Designing a minibinder for a Rieske protein

A tryptophan stands out as the only helical residue in a binding site otherwise built from loops and strands. The target is a Rieske (2Fe-2S) protein from a Chloroflexota bacterium, possibly just one domain of it. All structures and binding effects described here are computed, and only experiments could confirm them.

Target sequence: MFSQAPTTLNEYYLCPLSELQAKGVLAIEIEHPKYRGWEIAVFWDGERIGTLENFCPHQGAMLSWGTIEPGQVICPLHSAIFDIVTGECLDRYTYDAVAFETFVRGDEVWARLPGRPLHQR

Starting binder, 81 residues: SRRREAVLRAYERLMEVYRRNPGDPIAVVAALIELADAFEEIFGASEEDYRWAQELYREAFFSLPRDLREAYFLERLRLAR

The predicted pose of the binder on its target:
């Protein structure tokens, strides 16, 4: 039976801003209260940073493998287009992706997540 | 409903295949494709059915290690050609 309880979000450090800017995207596994293998994708489009669940809602494509354009990522499987900040499916091909608040503190990228990044510490 | 039952059966099949064959990406990927297809039949149904199915699909998908999720994705890309 699935739980419908709300997920608590806390602030977590993700990566250096310089690393994200150099790579354009990072896929990070998260210690999720429900899922064992849950991960996010953090995007840098040249101007903005956004964090989405690394899961296209259509058929589970890894959005971290998508094409990054200003403000958006294009799913590599069926070309659904998602706003990297809000998760909105911009072409309405599918349901919205799940987005997380992302913010910068100096050279540090942080997000509000349901659990801590597994590769920190 | 019949669509919910199809998703649940495919989910249970995938978990059983993975339990028996955790190191066999061919078998696990095939079962995950079957689940994705059952989930596709729910796509566009009522919001309630979609939310229920998506939670189950997410649980299945994110219960697998990353290398199996990647194998699934690569196979879907290969088939899309």
């Amino acid at each position: 039976m699935f739980s419908q309880a709300p997920t608590t979000l806390n602030e977590y450090y993700l990566c250096p801003l310089s690393e994200l800017q150099a790579k354009g995207v990072l896929a990070i596994e998260i210690e999720h209260p429900k899922y064992r293998g849950w991960e996010i994708a953090v995007f840098w489009d040249g101007e903005r940073i956004g964090t989405l669940e690394n899961f296209c809602p259509h058929q589970g494509a890894m959005l971290s493998w998508g094409t990054i354009e200003p403000g958006q990522v294009i799913c590599p499987l069926h070309s659904a287009i998602f706003d990297i900040v809000t998760g909105e499916c911009l072409d309405r091909y599918t349901y919205d992706a799940v987005a997380f608040e992302t913010f910068v503190r100096g050279d540090e990228v942080w997000a509000r997540l349901p659990g801590r990044p597994l590769h920190q510490r | 409903s019949r669509r919910r039952e199809a998703v649940l059966r495919a989910y249970e099949r995938l978990m059983e295949v993975y339990r028996r064959n955790p190191g066999d990406p061919i078998a696990v990927v095939a079962a995950l494709i079957e689940l994705a297809d059952a989930f596709e039949e729910i796509f566009g149904a009522s919001e309630e059915d979609y939310r229920w199915a998506q939670e189950l699909y997410r649980e299945a998908f994110f219960s697998l290690p990353r290398d199996l999720r990647e194998a699934y994705f690569l196979e879907r890309l290969r088939l899309a050609r």

That tryptophan, target W65, faces binder helix 4. Helix 3 lies across target Y35 and F55, and helix 2 reaches target H58 and Y95. Each variant is compared with the baseline, the best design so far, which is initially the starting binder. Replacements are always in the binder, and target residues are labelled as such.

1. The first variant carries G44E, F62E and F73H. The G44 backbone hydrogen-bonds to target Y95, F62 packs against target Y35, G37, W38, E53 and F55, and F73 meets target A61, W65 and P76. The set is predicted to destabilize the complex severely. No reliable binding arrangement emerges, so new contacts are unknown. Putting a carboxylate among aromatic rings and beside target E53 is a plausible cause.

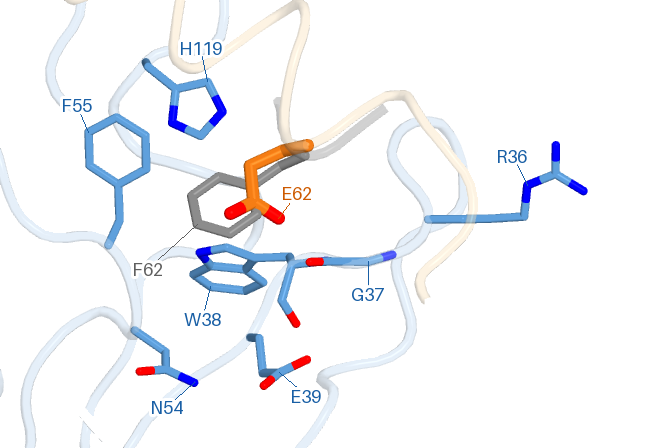
F62E near target G37, W38, E39 and F55, with the old side chain gray, the new one orange and target residues blue. These views use one predicted model apiece and draw its polar contacts as dashes; some don't hold up in repeat predictions, and the text doesn't count them.

2. Next come L56I, E59R and R66K. L56 has no consistent partner, E59 rests on target Y35, and R66 forms a salt bridge with target E39. Predicted binding is essentially unchanged, and the baseline stays. I56 and R59 both reach target F2, while K66 preserves the positive charge and the salt bridge.

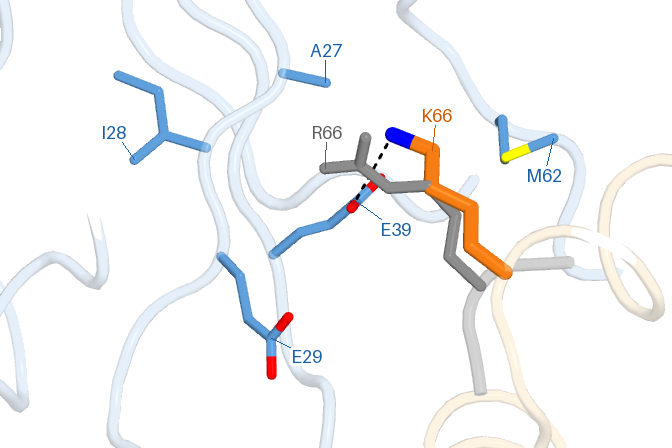
R66K beside target E29, E39 and M62.

3. This variant combines E40D, Y57N and R76H. E40 hydrogen-bonds to target H58, Y57 lies on target F55 and Q59, and R76 bonds to target Q59 and touches target L77. The replacements are predicted to be tolerated, without a gain. D40 and H76 keep the hydrogen bonds. N57 only grazes the surface, suggesting that a ring is dispensable there.

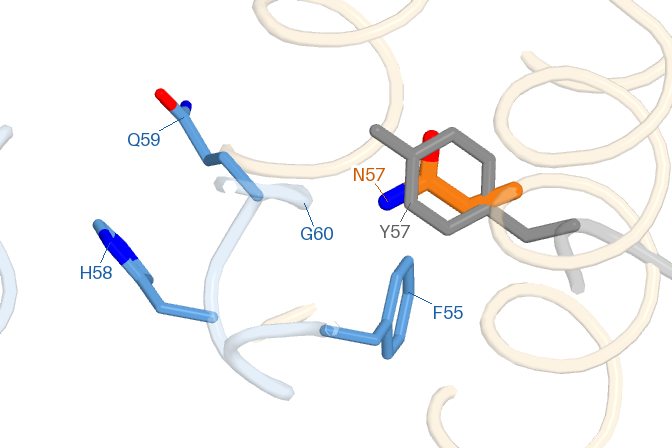
Y57N beside target F55, H58, Q59 and G60.

4. Consider Q54I, F73T and L77I. Q54 brushes target P57, F73 covers target A61, W65 and P76, and binder L77 touches target L77. The combination is predicted to boost binding and becomes the baseline. I54 packs on target F55 and P57, T73 adds a hydrogen bond to the backbone of target M62, and I77 settles against target W65 and P76. These additions may outweigh the loss of binder E55's links to target K34 and Y35.

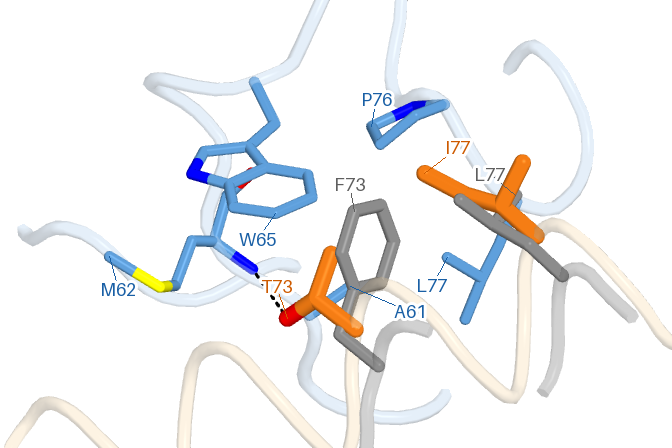
F73T and L77I near target A61, M62, W65 and P76.

5. E47D, F61L and F62L all lie in helix 3. E47 skims target Y95, F61 rests on target F55 and A61, and F62 contacts target Y35, G37 through E39, E53 and F55. This variant is expected to be a much weaker binder. D47 gains a hydrogen bond to target Y95, and L61 still meets target F55. L62 keeps the backbone bond to target G37 but packs only on target W38, so leucine probably underfills this pocket.

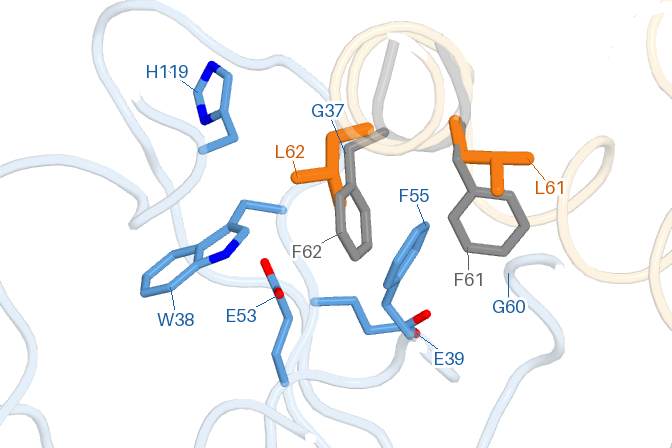
F62L and F61L among target W38, E53, F55 and G60.

6. In helix 4, the replacements are R66M, T73L and L74Y. R66 engages target A27, E29 and E39, T73 bonds to the target M62 backbone, and both T73 and L74 touch target W65. Expected affinity holds level, leaving the baseline in place. M66 trades its salt bridge for packing on target M62 and R121, while L73 and Y74 stay on target W65. Nonpolar contact may compensate for the lost polar bonds.

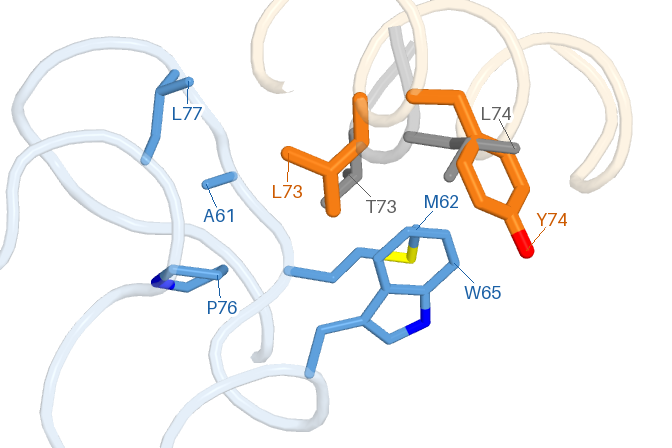
T73L and L74Y around target A61, M62 and W65.

7. Now take Y50K, S63A and E70R. Y50 packs on target Y95 and hydrogen-bonds to the target P57 backbone, S63 grazes target R36, and E70 lies on target M62 and W65. The variant is predicted to diminish binding. K50 retains the packing but loses the bond, A63 has no regular partner, and R70 keeps the same neighbors. Losing the tyrosine may matter, as may reversing a charge near target R121.

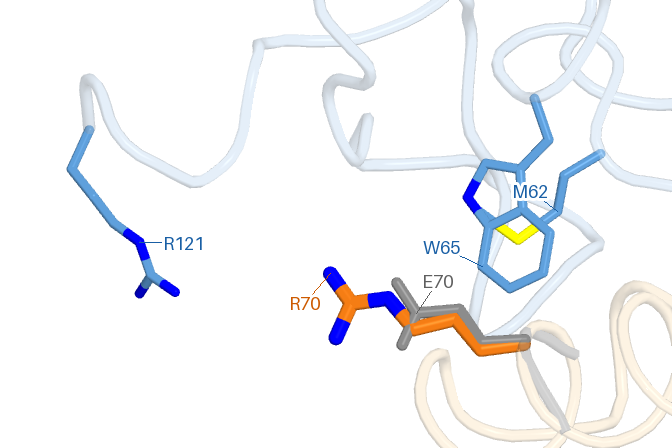
E70R near target M62, W65 and R121.

8. I54L, E70D and R76W are tested together. I54 sits on target F55 and P57, E70 on target M62 and W65, and R76 on target L77, with a hydrogen bond to target Q59. Together they are predicted to be highly damaging. L54 keeps its partners, the shorter D70 loses target M62, and W76 loses target Q59. The bulky indole may fit poorly, but the contacts do not explain so large a drop.

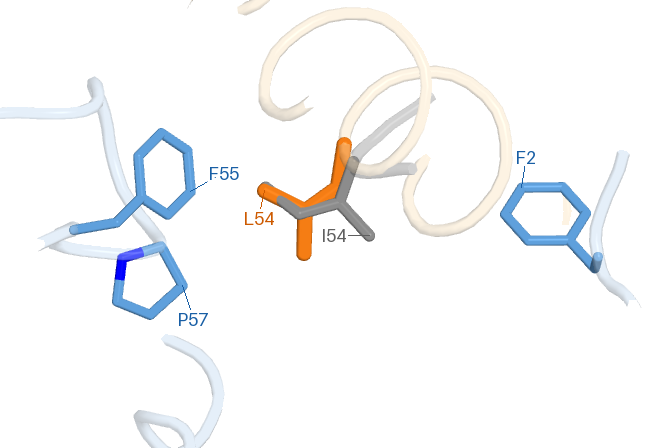
I54L beside target F2, F55 and P57.

9. The replacements here are E47Q, R58K and R69E. E47 lightly touches target Y95, R58 pairs with target E53, and R69 pairs with target E29 and E39 while bonding to the target G37 backbone. This set is expected to reduce affinity. Q47 remains peripheral and K58 keeps its salt bridge. E69, however, places a negative charge near target E39, making repulsion in place of attraction the likeliest explanation.

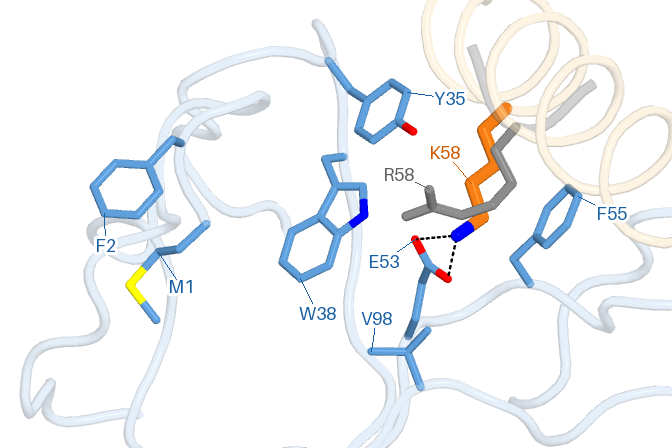
R58K among target Y35, W38, E53 and F55.

10. This variant introduces Y50R, F61V and I77L. Y50 contacts target P57 and Y95, F61 target F55 and A61, and I77 target W65 and P76. It is predicted to diminish binding sharply. R50 bonds to target Y95 instead of P57, V61 retains only target F55, and binder L77 keeps its packing and adds target L77. The missing rings at 50 and 61 are the more likely culprits.

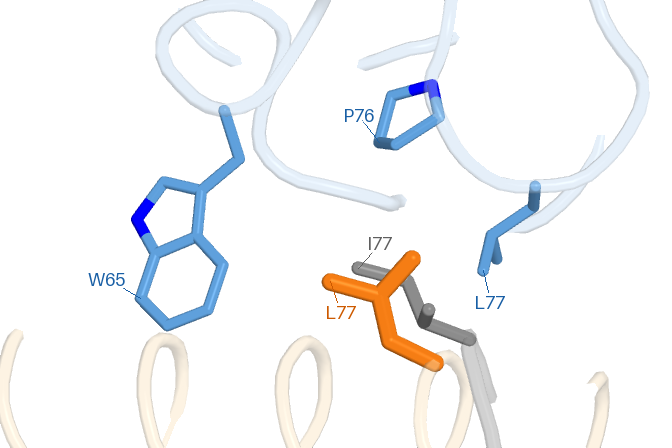
I77L beside target W65, P76 and L77.

11. Next are F39Y, E55P and R76K. F39 packs on target H58, E55 skims target F2 and Y35, and R76 contacts target Q59 and L77. The variant is expected to bind about as well as the baseline, which is retained. Y39 and P55 make no lasting contact, while K76 reproduces the arginine's interactions. Proline usually strains a helix, yet no net cost is apparent here.

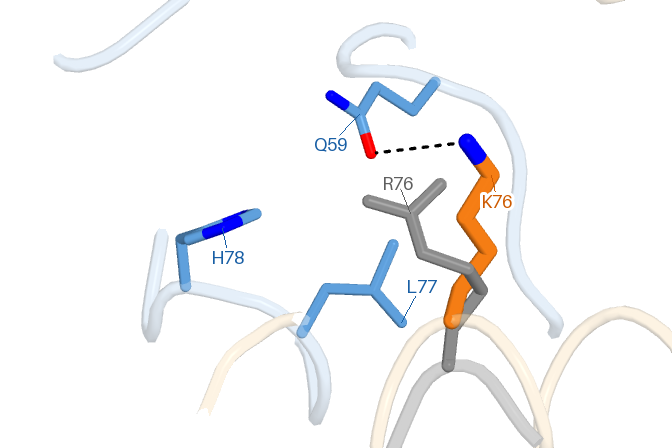
R76K near target Q59, L77 and H78.

12. Y50W, R69Q and A80M follow. Y50 bonds to the target P57 backbone, R69 bridges target E29 and E39, and A80 just reaches target L77. The trio is predicted to destabilize the complex. W50 packs on target Y95 without the tyrosine's hydrogen bond, and M80 stays marginal. Q69 keeps the bond to target G37 but cannot form salt bridges, suggesting that charge matters here.

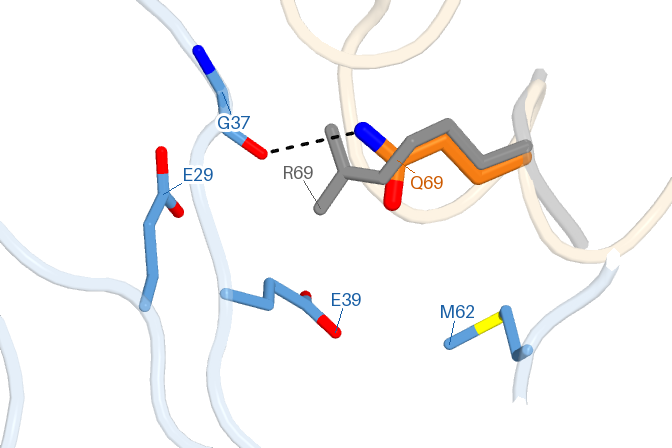
Q69, introduced by R69Q, among target E29, G37, E39 and M62.

13. Consider Y18W, E55D and E59K. Y18, in helix 1, has no consistent target partner, E55 grazes target F2 and Y35, and E59 lies on target Y35. The effect on binding is predicted to be neutral, so none is kept. W18 and D55 make no persistent contacts. K59 still rests on target Y35, a contact that apparently accepts either charge.

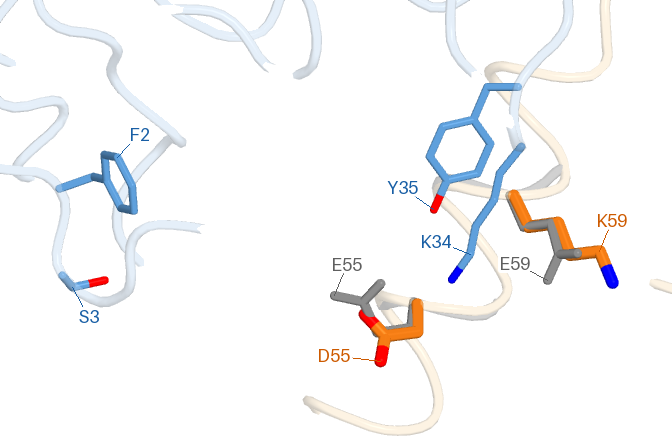
E59K and E55D near target F2, K34 and Y35.

14. This variant carries A36L, R51T and F62M. A36 brushes target Q59, R51 has no regular partner, and F62 fills the pocket lined by target Y35, W38 and F55. It is expected to reduce affinity greatly. L36 packs on target Q59, and T51 stays uninvolved. M62 keeps much of the pocket and adds a backbone bond to target W38, but loses target Y35. Binder E40 and F43 also lose their links to target H58, perhaps because the larger L36 displaces helix 2.

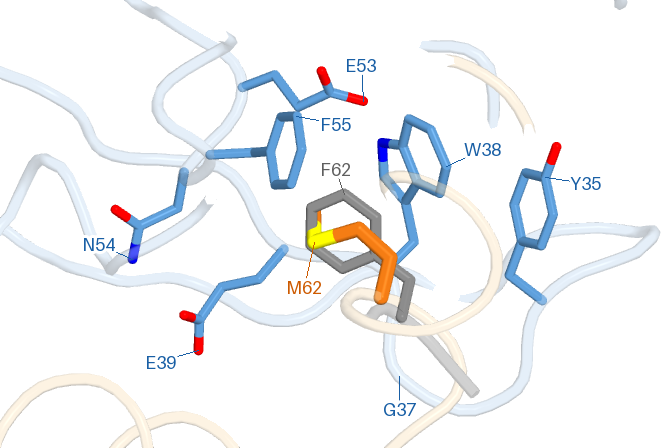
F62M among target Y35, W38, E53 and F55.

15. Here F62M is joined by F43M and E55P. F62 occupies its aromatic pocket, F43 covers target H58, T94 and Y95, and E55 hardly reaches target F2 and Y35. The result is expected to be a weaker binder. M43 loses target T94, P55 has no stable partner, and M62 again misses target Y35. Since E55P appeared in a neutral variant, suspicion falls on the flexible methionines replacing flat rings.

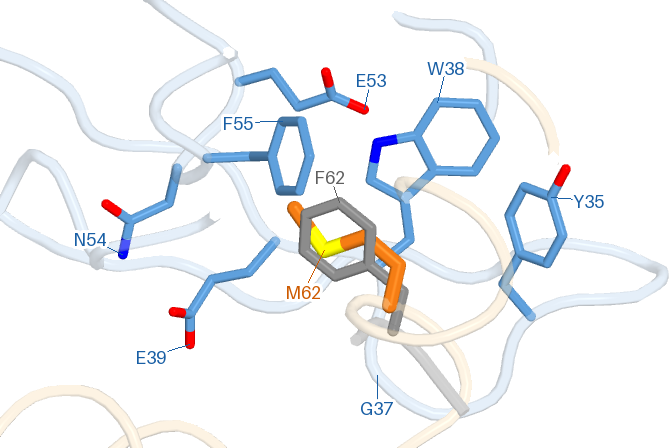
F62M beside target G37, W38, N54 and F55.

16. Now take Y50V, E59R and F62Y. Y50 contacts target P57 and Y95, E59 touches target Y35, and F62 packs on target W38, F55 and their neighbors. The combination is predicted to be severely damaging. V50 loses the bond to target P57, and R59 approaches the like-charged target K34. Y62 hydrogen-bonds to target E53 but gives up target F55 and the backbone bond to target G37. The added hydroxyl may shift the ring, though the other replacements could share the blame.

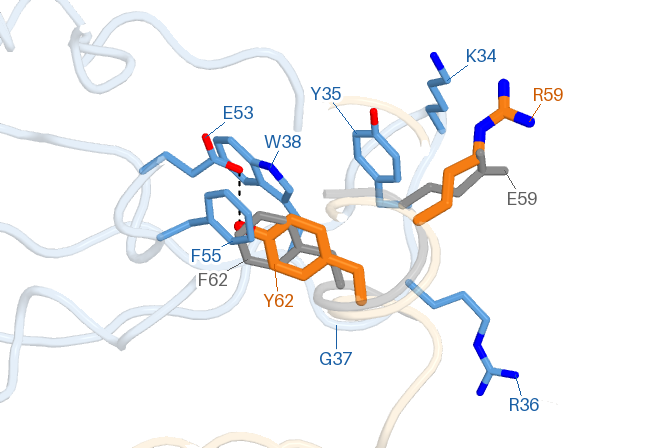
F62Y and E59R near target K34, Y35, E53 and F55.

17. F43Y, R66H and A80V come next. F43 lies on target H58, T94 and Y95, R66 engages target A27, E29 and E39, and A80 skims target L77. They are predicted to be tolerated, and the baseline stands. Y43 adds hydrogen bonds to target T94 and the target Y93 backbone, H66 hydrogen-bonds to target E39, and V80 packs on target L77 and H78. These gains may merely offset lost salt bridges, including that from R69 to target E29.

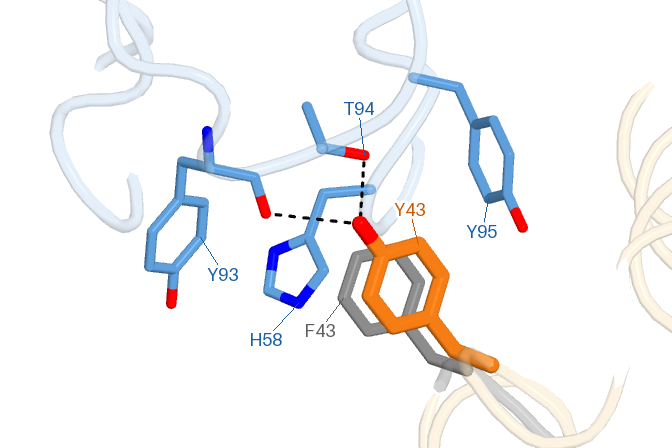
F43Y beside target H58, Y93, T94 and Y95.

18. This variant combines E47D, F61Y and R76M. E47 grazes target Y95, F61 rests on target F55 and A61, and R76 bonds to target Q59 and touches target L77. The set is expected to enhance affinity, and all three replacements enter the baseline. D47 hydrogen-bonds to target Y95, Y61 keeps a ring on target F55, and M76 packs on target Q59 and L77. A slim, uncharged chain may suit position 76, although no replacement can be credited alone.

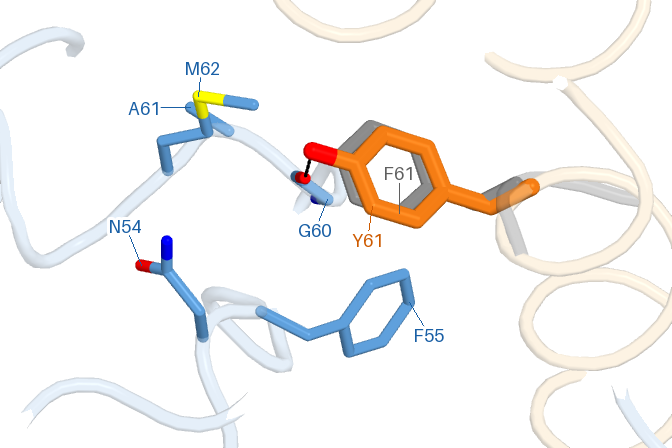
F61Y near target F55, G60 and A61.

19. The replacements are A36S, Y57L and D67S. A36 lightly touches target Q59, Y57 packs on target F55, Q59 and G60 and bonds to the target Q59 backbone, and D67 has no consistent partner. The variant is predicted to be advantageous and becomes the baseline. The S36 backbone hydrogen-bonds to target Q59, L57 packs on target F55 and Q59, and S67 remains uninvolved. Smaller residue 57 may let helix 2 sit closer, but the contacts leave the cause uncertain.

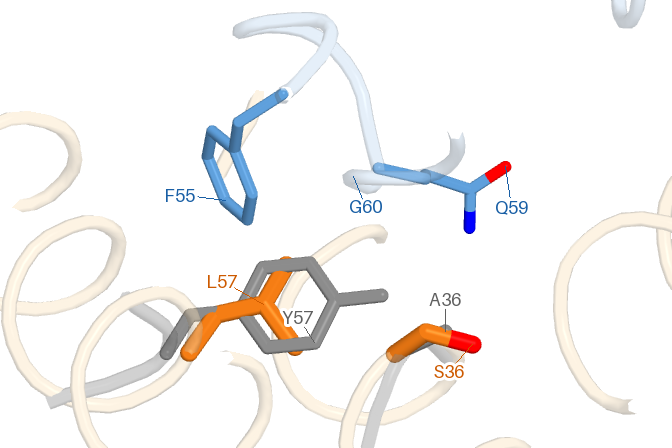
Y57L and A36S beside target F55, Q59 and G60.

Variant 19 is the best design overall. It has a confidently modelled interface and is expected to be a much stronger binder than the start, carrying A36S, E47D, Q54I, Y57L, F61Y, D67S, F73T, R76M and L77I.

Final binder: SRRREAVLRAYERLMEVYRRNPGDPIAVVAALIELSDAFEEIFGASDEDYRWAIELLREAYFSLPRSLREAYTLEMIRLAR

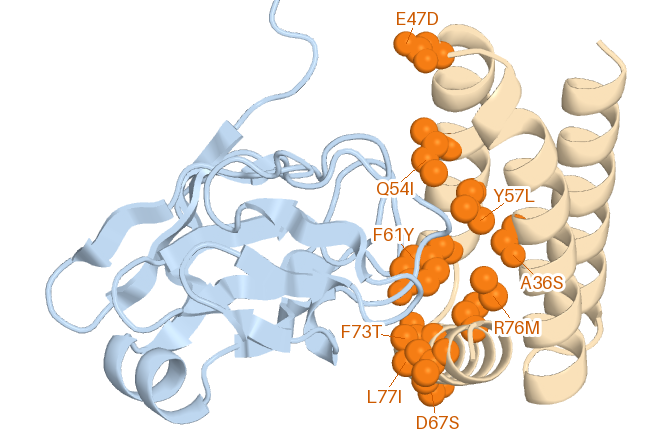
The final complex, with the target pale blue, the binder pale orange and side chains that differ from the start as orange spheres.

Because replacements came in groups, the lessons are inferences. The predictions favor a nonpolar core around target F55: phenylalanine at binder position 62, an aromatic ring at 61, isoleucine at 54 and leucine at 57. They also favor Y50 for its bond to target P57, a ring at 43 over target H58 and Y95, and positive charges at 58 and 69 facing target E53, E29 and E39. In helix 4, the preferred combination is E70, T73 and I77 around target W65, with M76 against target Q59 and L77. Binder positions 55 and 66 appear more permissive.

The predictions argue against replacing F62 or Y50, since every such variant is computed to bind more weakly. They also discourage small aliphatic residues at 61, removing or reversing the charge at 69, and, more tentatively, added bulk at 36 or tryptophan at 76.